# Minibinder variants against a DUF3791 domain-containing protein

The target was a DUF3791 domain-containing protein from Eubacteriales.

Target sequence: MCGVSIYLQKGVVWMEESENDKNLMVVEAIEGYAWNHGMQPWEVVLLFRKNGILDLLRTQYKTLHTQSMEESIYFVEDILRRVLDAK

Starting binder sequence: MSNFSKKEQKRVFKLLKKLIKRAVKEFKKGVEEAGEEPKELVEFYDSLLSKFLLKHAEEYGKVLLKQ

Predicted complex (target, then binder):
Amino acid sequence: MCGVSIYLQKGVVWMEESENDKNLMVVEAIEGYAWNHGMQPWEVVLLFRKNGILDLLRTQYKTLHTQSMEESIYFVEDILRRVLDAK
Amino acid sequence: MSNFSKKEQKRVFKLLKKLIKRAVKEFKKGVEEAGEEPKELVEFYDSLLSKFLLKHAEEYGKVLLKQ
């Protein structure tokens, strides 16, 4: 069952839209929590895994709050800032 | 990528790959310093970050090309 625009490019792998939505929410939860608490993403992932939050996010995403376009843009700027500043 | 030339598209993907690689390297270093086995967590983070950033490559490309 693959009705989404799935295509392969060198260095790029696309997933079904439903799985992409879950993954996007998980990434935003990790990075958003890290930003709000002054933590690194690796610290957050370990914390979330230890407390079962990763599994919760992946299985219950429909019951969690949806995100806006503005939050996605803010998230991108934060990632770029961390990468560019991490020297 | 509708407003990017072929050369710009190649440049954007190169820059995104470099940024993902650096972010994943820092993530791996942190997991290792915490004493945790990195392999599964690093693959998890790399996959998620890669899918997210590459899905939104046009938006990221506008920022990256200004750098």

All structures and binding outcomes here were computed predictions, not experimental measurements.

## 1. Leu41→Tyr + Lys55→Leu

The binder carrying Leu41→Tyr + Lys55→Leu was predicted to underperform the starting design. Its second helix gained an aromatic ring and lost a positive charge. Neither design could be placed reliably on the target, so contacts offered no explanation. The start remained the current lead.

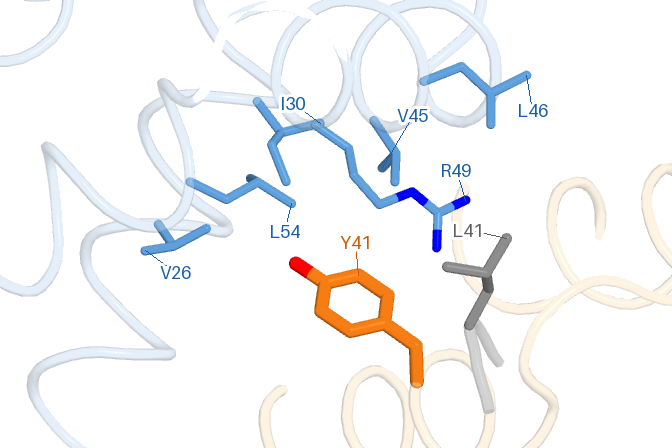
Binder Leu41→Tyr near target Val45, Leu46 and Arg49, with the old side chain gray, the new one orange and target residues blue. Only one of the repeated predictions is pictured each time, with dashes for its possible hydrogen bonds; some don't hold up in repeat predictions, and the text doesn't count them.

## 2. Gly30→Pro + Phe44→Val

Carrying Gly30→Pro + Phe44→Val, the binder formed a weaker modelled interaction than the current lead. Its placement was again uncertain. Proline may have disrupted the first helix, and valine, which favors helices only weakly, may have unsettled the second.

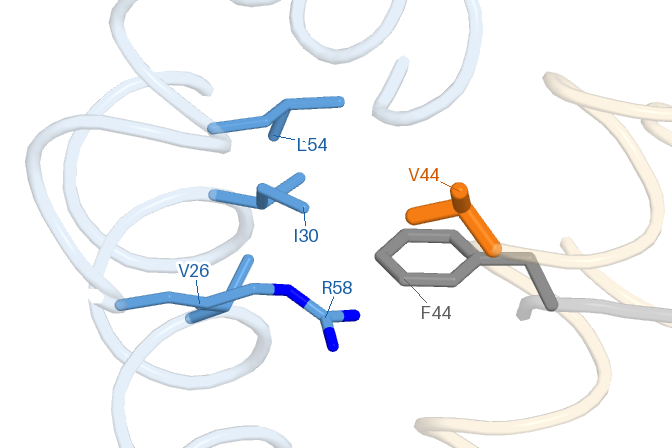
Binder Phe44→Val with target Val26, Ile30, Leu54 and Arg58.

## 3. Leu41→Glu + Tyr45→Asn

With Leu41→Glu + Tyr45→Asn, binding was predicted to be disfavored relative to the current lead. Both substitutions removed hydrophobic surface from the second helix, a plausible cost, although there was no trustworthy pose to confirm it.

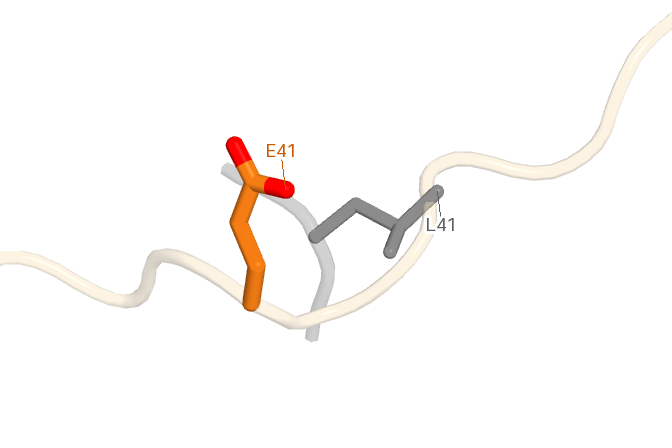
Binder Leu41→Glu, with the old binder laid onto the new pose and no target residue close enough to draw.

## 4. Leu48→Ser + Leu54→Thr

For Leu48→Ser + Leu54→Thr, binding was expected to be stronger than the current lead's, and both substitutions were carried forward. The binder now adopted a well-defined position against the target's helices. Its Ser48 rested against target Asn23 and Val27, while its Thr54 made no consistent contact. Leucine at binder position 48 may have been too bulky for a close approach, but neither change was tested alone.

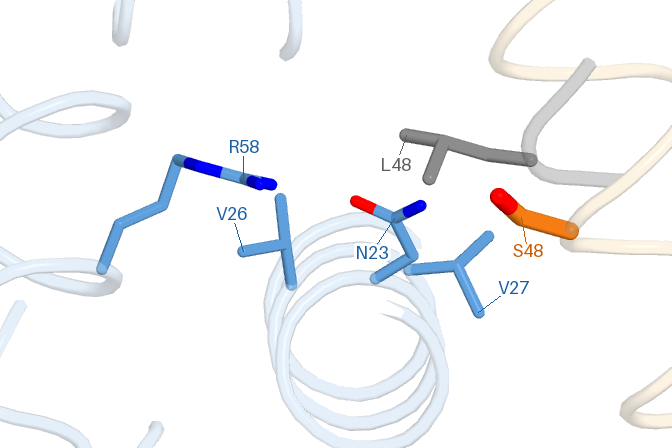
Binder Leu48→Ser with target Asn23, Val26, Val27 and Arg58.

## 5. Phe27→Trp + Tyr45→Gln

Phe27→Trp + Tyr45→Gln severely compromised predicted affinity. In the current lead, binder Phe27 on the first helix sat against target Pro41, Trp42 and Val45. Binder Tyr45 also met target Pro41 and hydrogen-bonded to target Glu31. The candidate had no dependable pose. Tryptophan may have crowded the hydrophobic patch, or glutamine may have failed to replace tyrosine's combination of ring and hydroxyl.

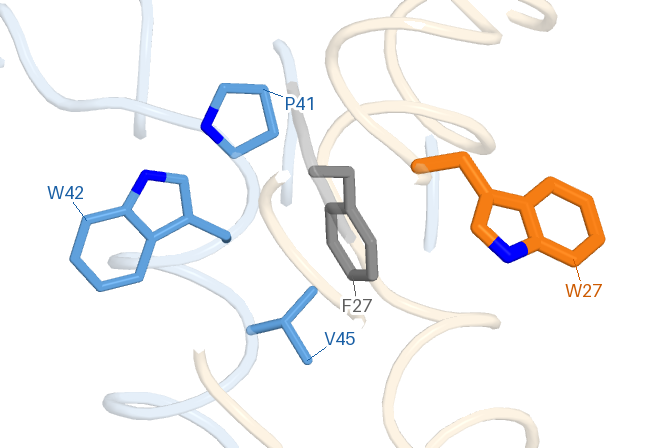
Binder Phe27→Trp laid onto the earlier design's pose, with target Pro41, Trp42 and Val45.

## 6. Glu36→Asp + Phe44→Asn

The candidate with Glu36→Asp + Phe44→Asn fell far short of the current lead in predicted binding. Binder Glu36, in the loop, had touched target Leu46 and formed a salt bridge with target Arg49. Binder Phe44 had covered target Asn23, Val26 and Ile30. The new contacts were unresolved, but aspartate's shorter reach and asparagine's polarity beside a largely hydrophobic surface were both plausible costs.

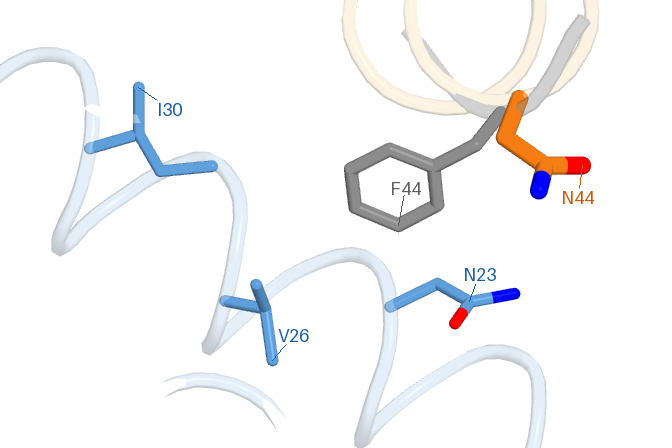
Binder Phe44→Asn laid onto the earlier design's pose, with target Asn23, Val26 and Ile30.

## 7. Phe27→Ile + Phe44→His

Carrying Phe27→Ile + Phe44→His, the binder formed a far weaker computed interaction than the current lead and lost its defined placement. The phenylalanines had covered separate patches, around target Trp42 and target Val26. Isoleucine lacks their broad face and histidine is more polar, so either patch could have suffered.

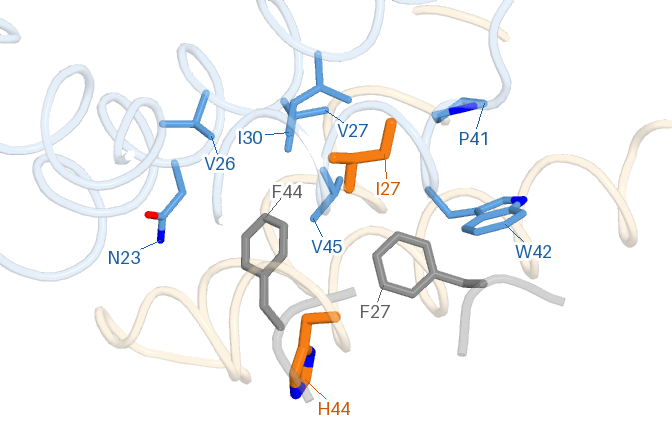
Binder Phe27→Ile + Phe44→His with target residues including Val26, Ile30, Pro41 and Trp42.

## 8. Glu36→Tyr + Lys51→Ser

With Glu36→Tyr + Lys51→Ser, modelled binding was strongly disfavored relative to the current lead. Tyrosine could not preserve the salt bridge to target Arg49, and serine was perhaps too short to keep binder Lys51's hydrogen bond to target Asn20. Without a reliable pose, the cause stayed open.

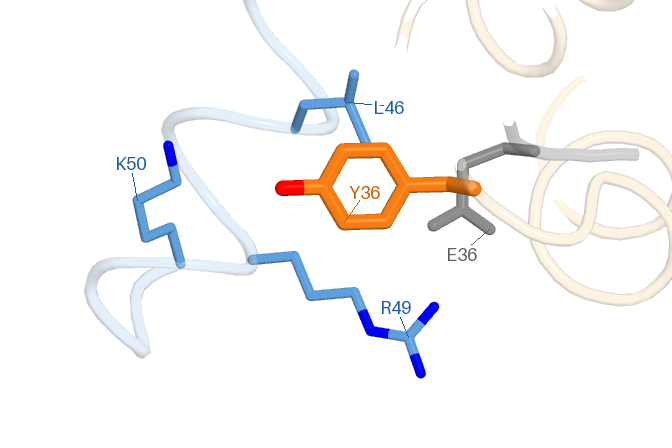
Binder Glu36→Tyr with target Leu46, Arg49 and Lys50.

## 9. Leu41→Ile + Phe44→Tyr

For Leu41→Ile + Phe44→Tyr, binding was expected to be far weaker than the current lead's. Even these conservative changes left the placement uncertain. Isoleucine's different branching may have spoiled the fit that binder Leu41 had against target Val45, or tyrosine may have pushed a hydroxyl against nonpolar target Val26 and Ile30.

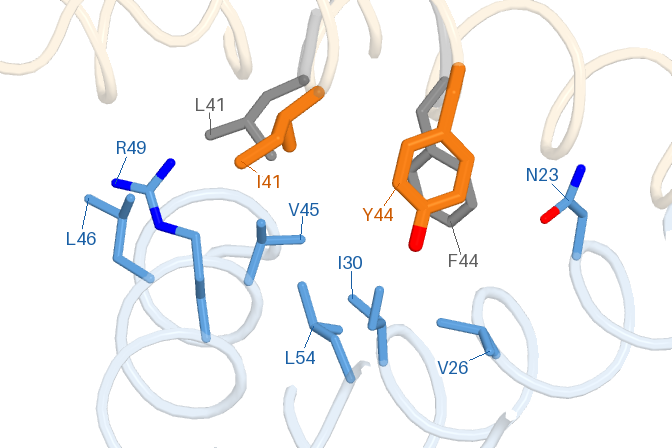
Binder Leu41→Ile + Phe44→Tyr laid onto the earlier design's pose, near target Val26, Ile30 and Val45.

## 10. Phe44→Met + Tyr45→His

Phe44→Met + Tyr45→His sharply reduced predicted affinity, and no clear pose emerged. Methionine kept binder position 44 hydrophobic but gave up its ring. Histidine, shorter than tyrosine, may have been unable to reach both target Pro41 and Glu31. This candidate alone could not separate the effects.

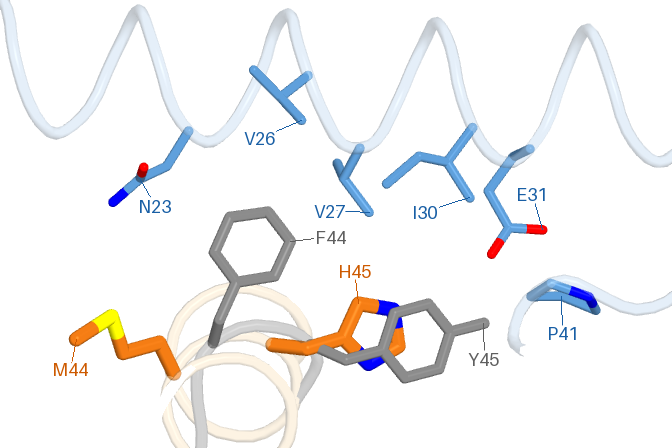
Binder Phe44→Met + Tyr45→His laid onto the earlier design's pose, near target Val26, Ile30, Glu31 and Pro41.

## 11. Ala23→Lys + Phe44→Met

The binder carrying Ala23→Lys + Phe44→Met far outperformed the current lead in predicted binding and replaced it. On the first helix, binder Ala23 had made no lasting contact, whereas the long, positive Lys23 formed a salt bridge with target Glu31. Binder Met44 still met target Asn23 and Val26, but no longer Ile30.

Elsewhere, binder Ser47 gained a hydrogen bond to target Asn23, and binder Ser48 settled against target Leu24 and hydrogen-bonded to its backbone. Binder Phe52 lost contact with target Leu24 and Val27. Since candidate 10 shared the methionine, its poor result probably reflected binder His45, the absence of binder Lys23, or both.

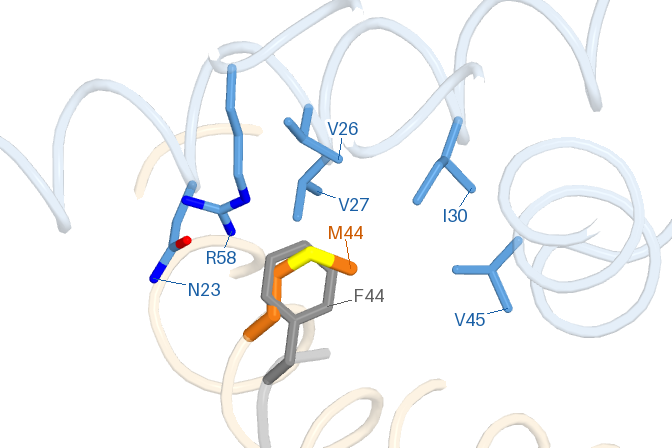
Binder Phe44→Met with target residues including Asn23, Val26 and Ile30.

## 12. Ile20→Gln + Ser48→Gly

Carrying Ile20→Gln + Ser48→Gly, the binder formed a stronger modelled interaction and became the current lead. Binder position 20 had no persistent target contact before or after. Binder Gly48 gave up serine's hydrogen bond and only grazed target Asn23, Leu24 and Val27. However, binder Leu49 and Phe52 now packed against target Val27, and binder Lys51 against target Asn20. Removing a side chain may have let its neighbors settle closer, although the glutamine could also have contributed.

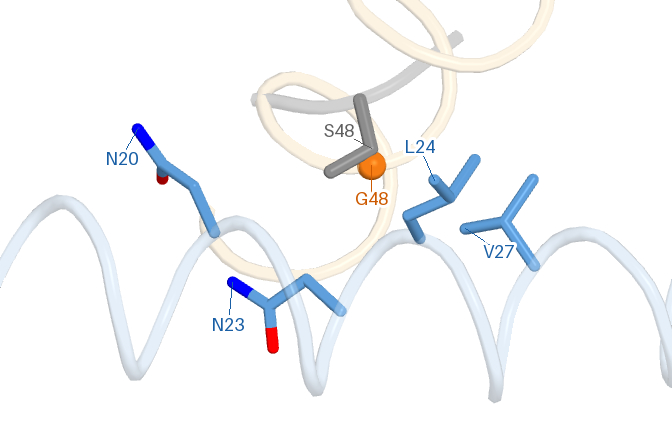
Binder Ser48→Gly with target Asn20, Asn23, Leu24 and Val27.

## 13. Lys23→Met + Ser50→Lys

With Lys23→Met + Ser50→Lys, predicted binding was essentially unaffected, and the current lead stayed. Binder Met23 merely brushed target Glu31, losing the salt bridge, and binder Leu49 lost contact with target Val27. Binder position 50 made no stable contact in either form. The contacts did not explain the tie, which suggested that the bridge was dispensable or its loss was offset.

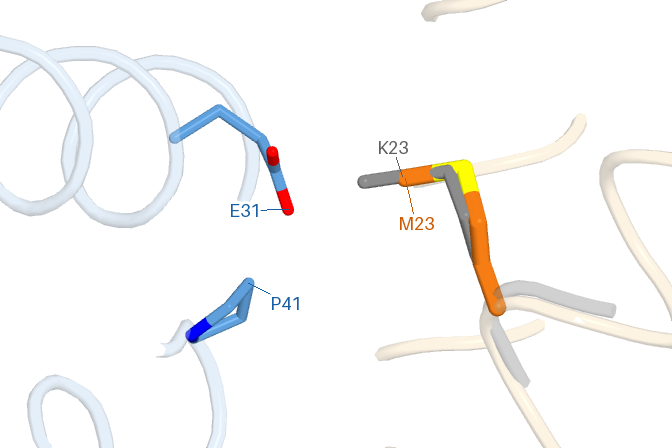
Binder Lys23→Met with target Glu31 and Pro41.

## 14. Glu36→Trp + Lys51→Asn

For Glu36→Trp + Lys51→Asn, binding was expected to be on par with the current lead's, and neither substitution was kept. Binder Trp36 lost glutamate's salt bridge but lay against target Leu46, Arg49 and Lys50. Binder Asn51 still touched target Leu24, but lacked lysine's contact with target Asn20 and salt bridge to target Asp21. Tryptophan's broad ring may have compensated through packing. This also suggested that losing glutamate did not fully explain candidate 8, though that candidate came from an earlier lead.

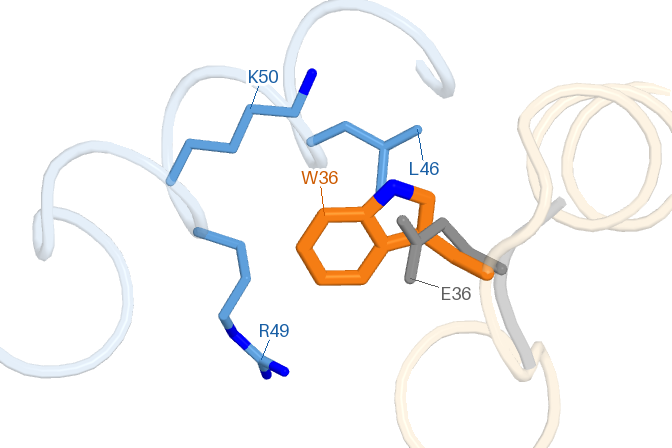
Binder Glu36→Trp with target Leu46, Arg49 and Lys50.

## 15. Val31→Trp + His56→Phe

Val31→Trp + His56→Phe greatly lowered predicted affinity. Binder Val31 had only skimmed target Trp42, whereas tryptophan spread over target Trp42, Val45, Leu46 and Arg49. Meanwhile, binder Glu36 lost contact with target Leu46, and binder Tyr45 with target Val27. Binder Phe56 also lacked histidine's faint touch on target Met69. The bulky tryptophan may have displaced better-fitting neighbors, though its effect was not isolated.

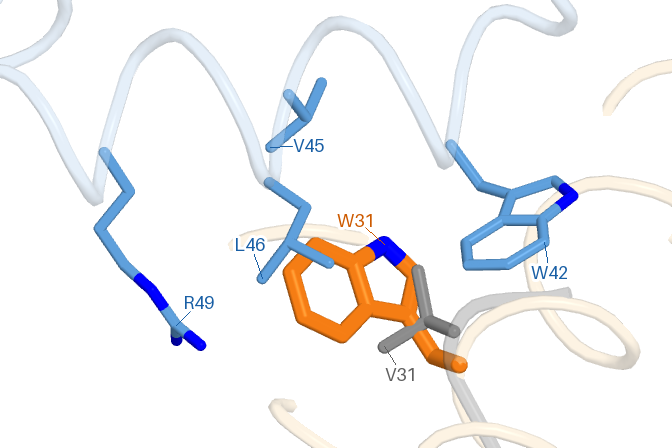
Binder Val31→Trp with target Trp42, Val45, Leu46 and Arg49.

## 16. Lys23→Tyr + Gly30→Val

The candidate with Lys23→Tyr + Gly30→Val was predicted to bind far less well than the current lead. Binder Tyr23 traded the salt bridge with target Glu31 for packing against target Pro41. Binder Val30 pressed on target Trp42, which glycine had scarcely reached.

Binder Glu26 and Ala34 gained contacts with target Trp42 and Leu46, respectively, but binder Phe27 lost target Pro41, and binder Leu41 shifted from target Val45 to Arg49. Because candidate 13 had tolerated losing the same bridge, disruption by added bulk seemed the likelier cause.

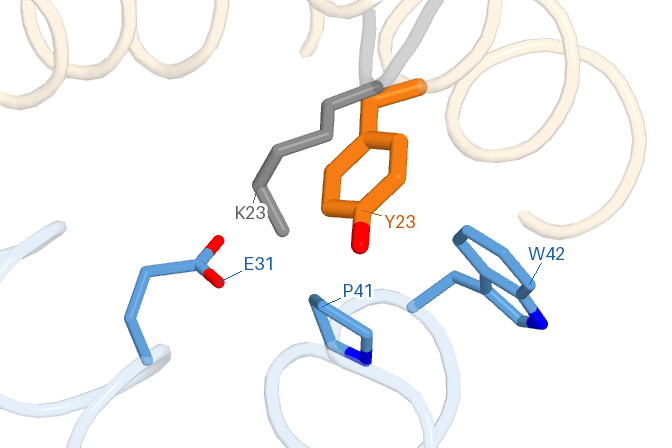
Binder Lys23→Tyr with target Glu31, Pro41 and Trp42.

## What the predictions favored

Candidate 12 was the best overall, with far stronger predicted binding than the start. It carried Ile20→Gln + Ala23→Lys + Phe44→Met + Leu48→Gly + Leu54→Thr.

Final binder sequence: MSNFSKKEQKRVFKLLKKLQKRKVKEFKKGVEEAGEEPKELVEMYDSGLSKFLTKHAEEYGKVLLKQ

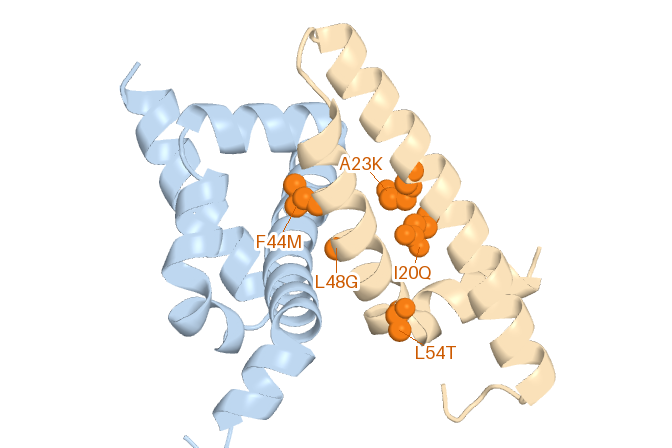
The final complex, with the target pale blue, the binder pale orange and side chains that differ from the start as orange spheres.

The predictions favored closely fitted hydrophobic side chains: binder Phe27 and Leu41 around target Val45, binder Met44 against target Val26, and binder Leu49 and Phe52 against target Val27. Binder Tyr45 supplied both a ring for packing and a hydrogen bond to target Glu31, while binder position 48 appeared best kept very small.

Complementary polar groups completed the interface. Binder Lys23, Lys51 and Lys55 paired with target Glu31, Asp21 and Glu28, respectively, binder Glu36 with target Arg49, and binder Ser47 with target Asn23. The salt bridges from binder positions 23, 36 and 51 seemed replaceable in some combinations.

Because substitutions came in pairs, each preference remained an inference. Overall, the predictions argued against added bulk at binder positions 30 and 31, polar groups at 44, and replacing binder Phe27, Leu41 or Tyr45.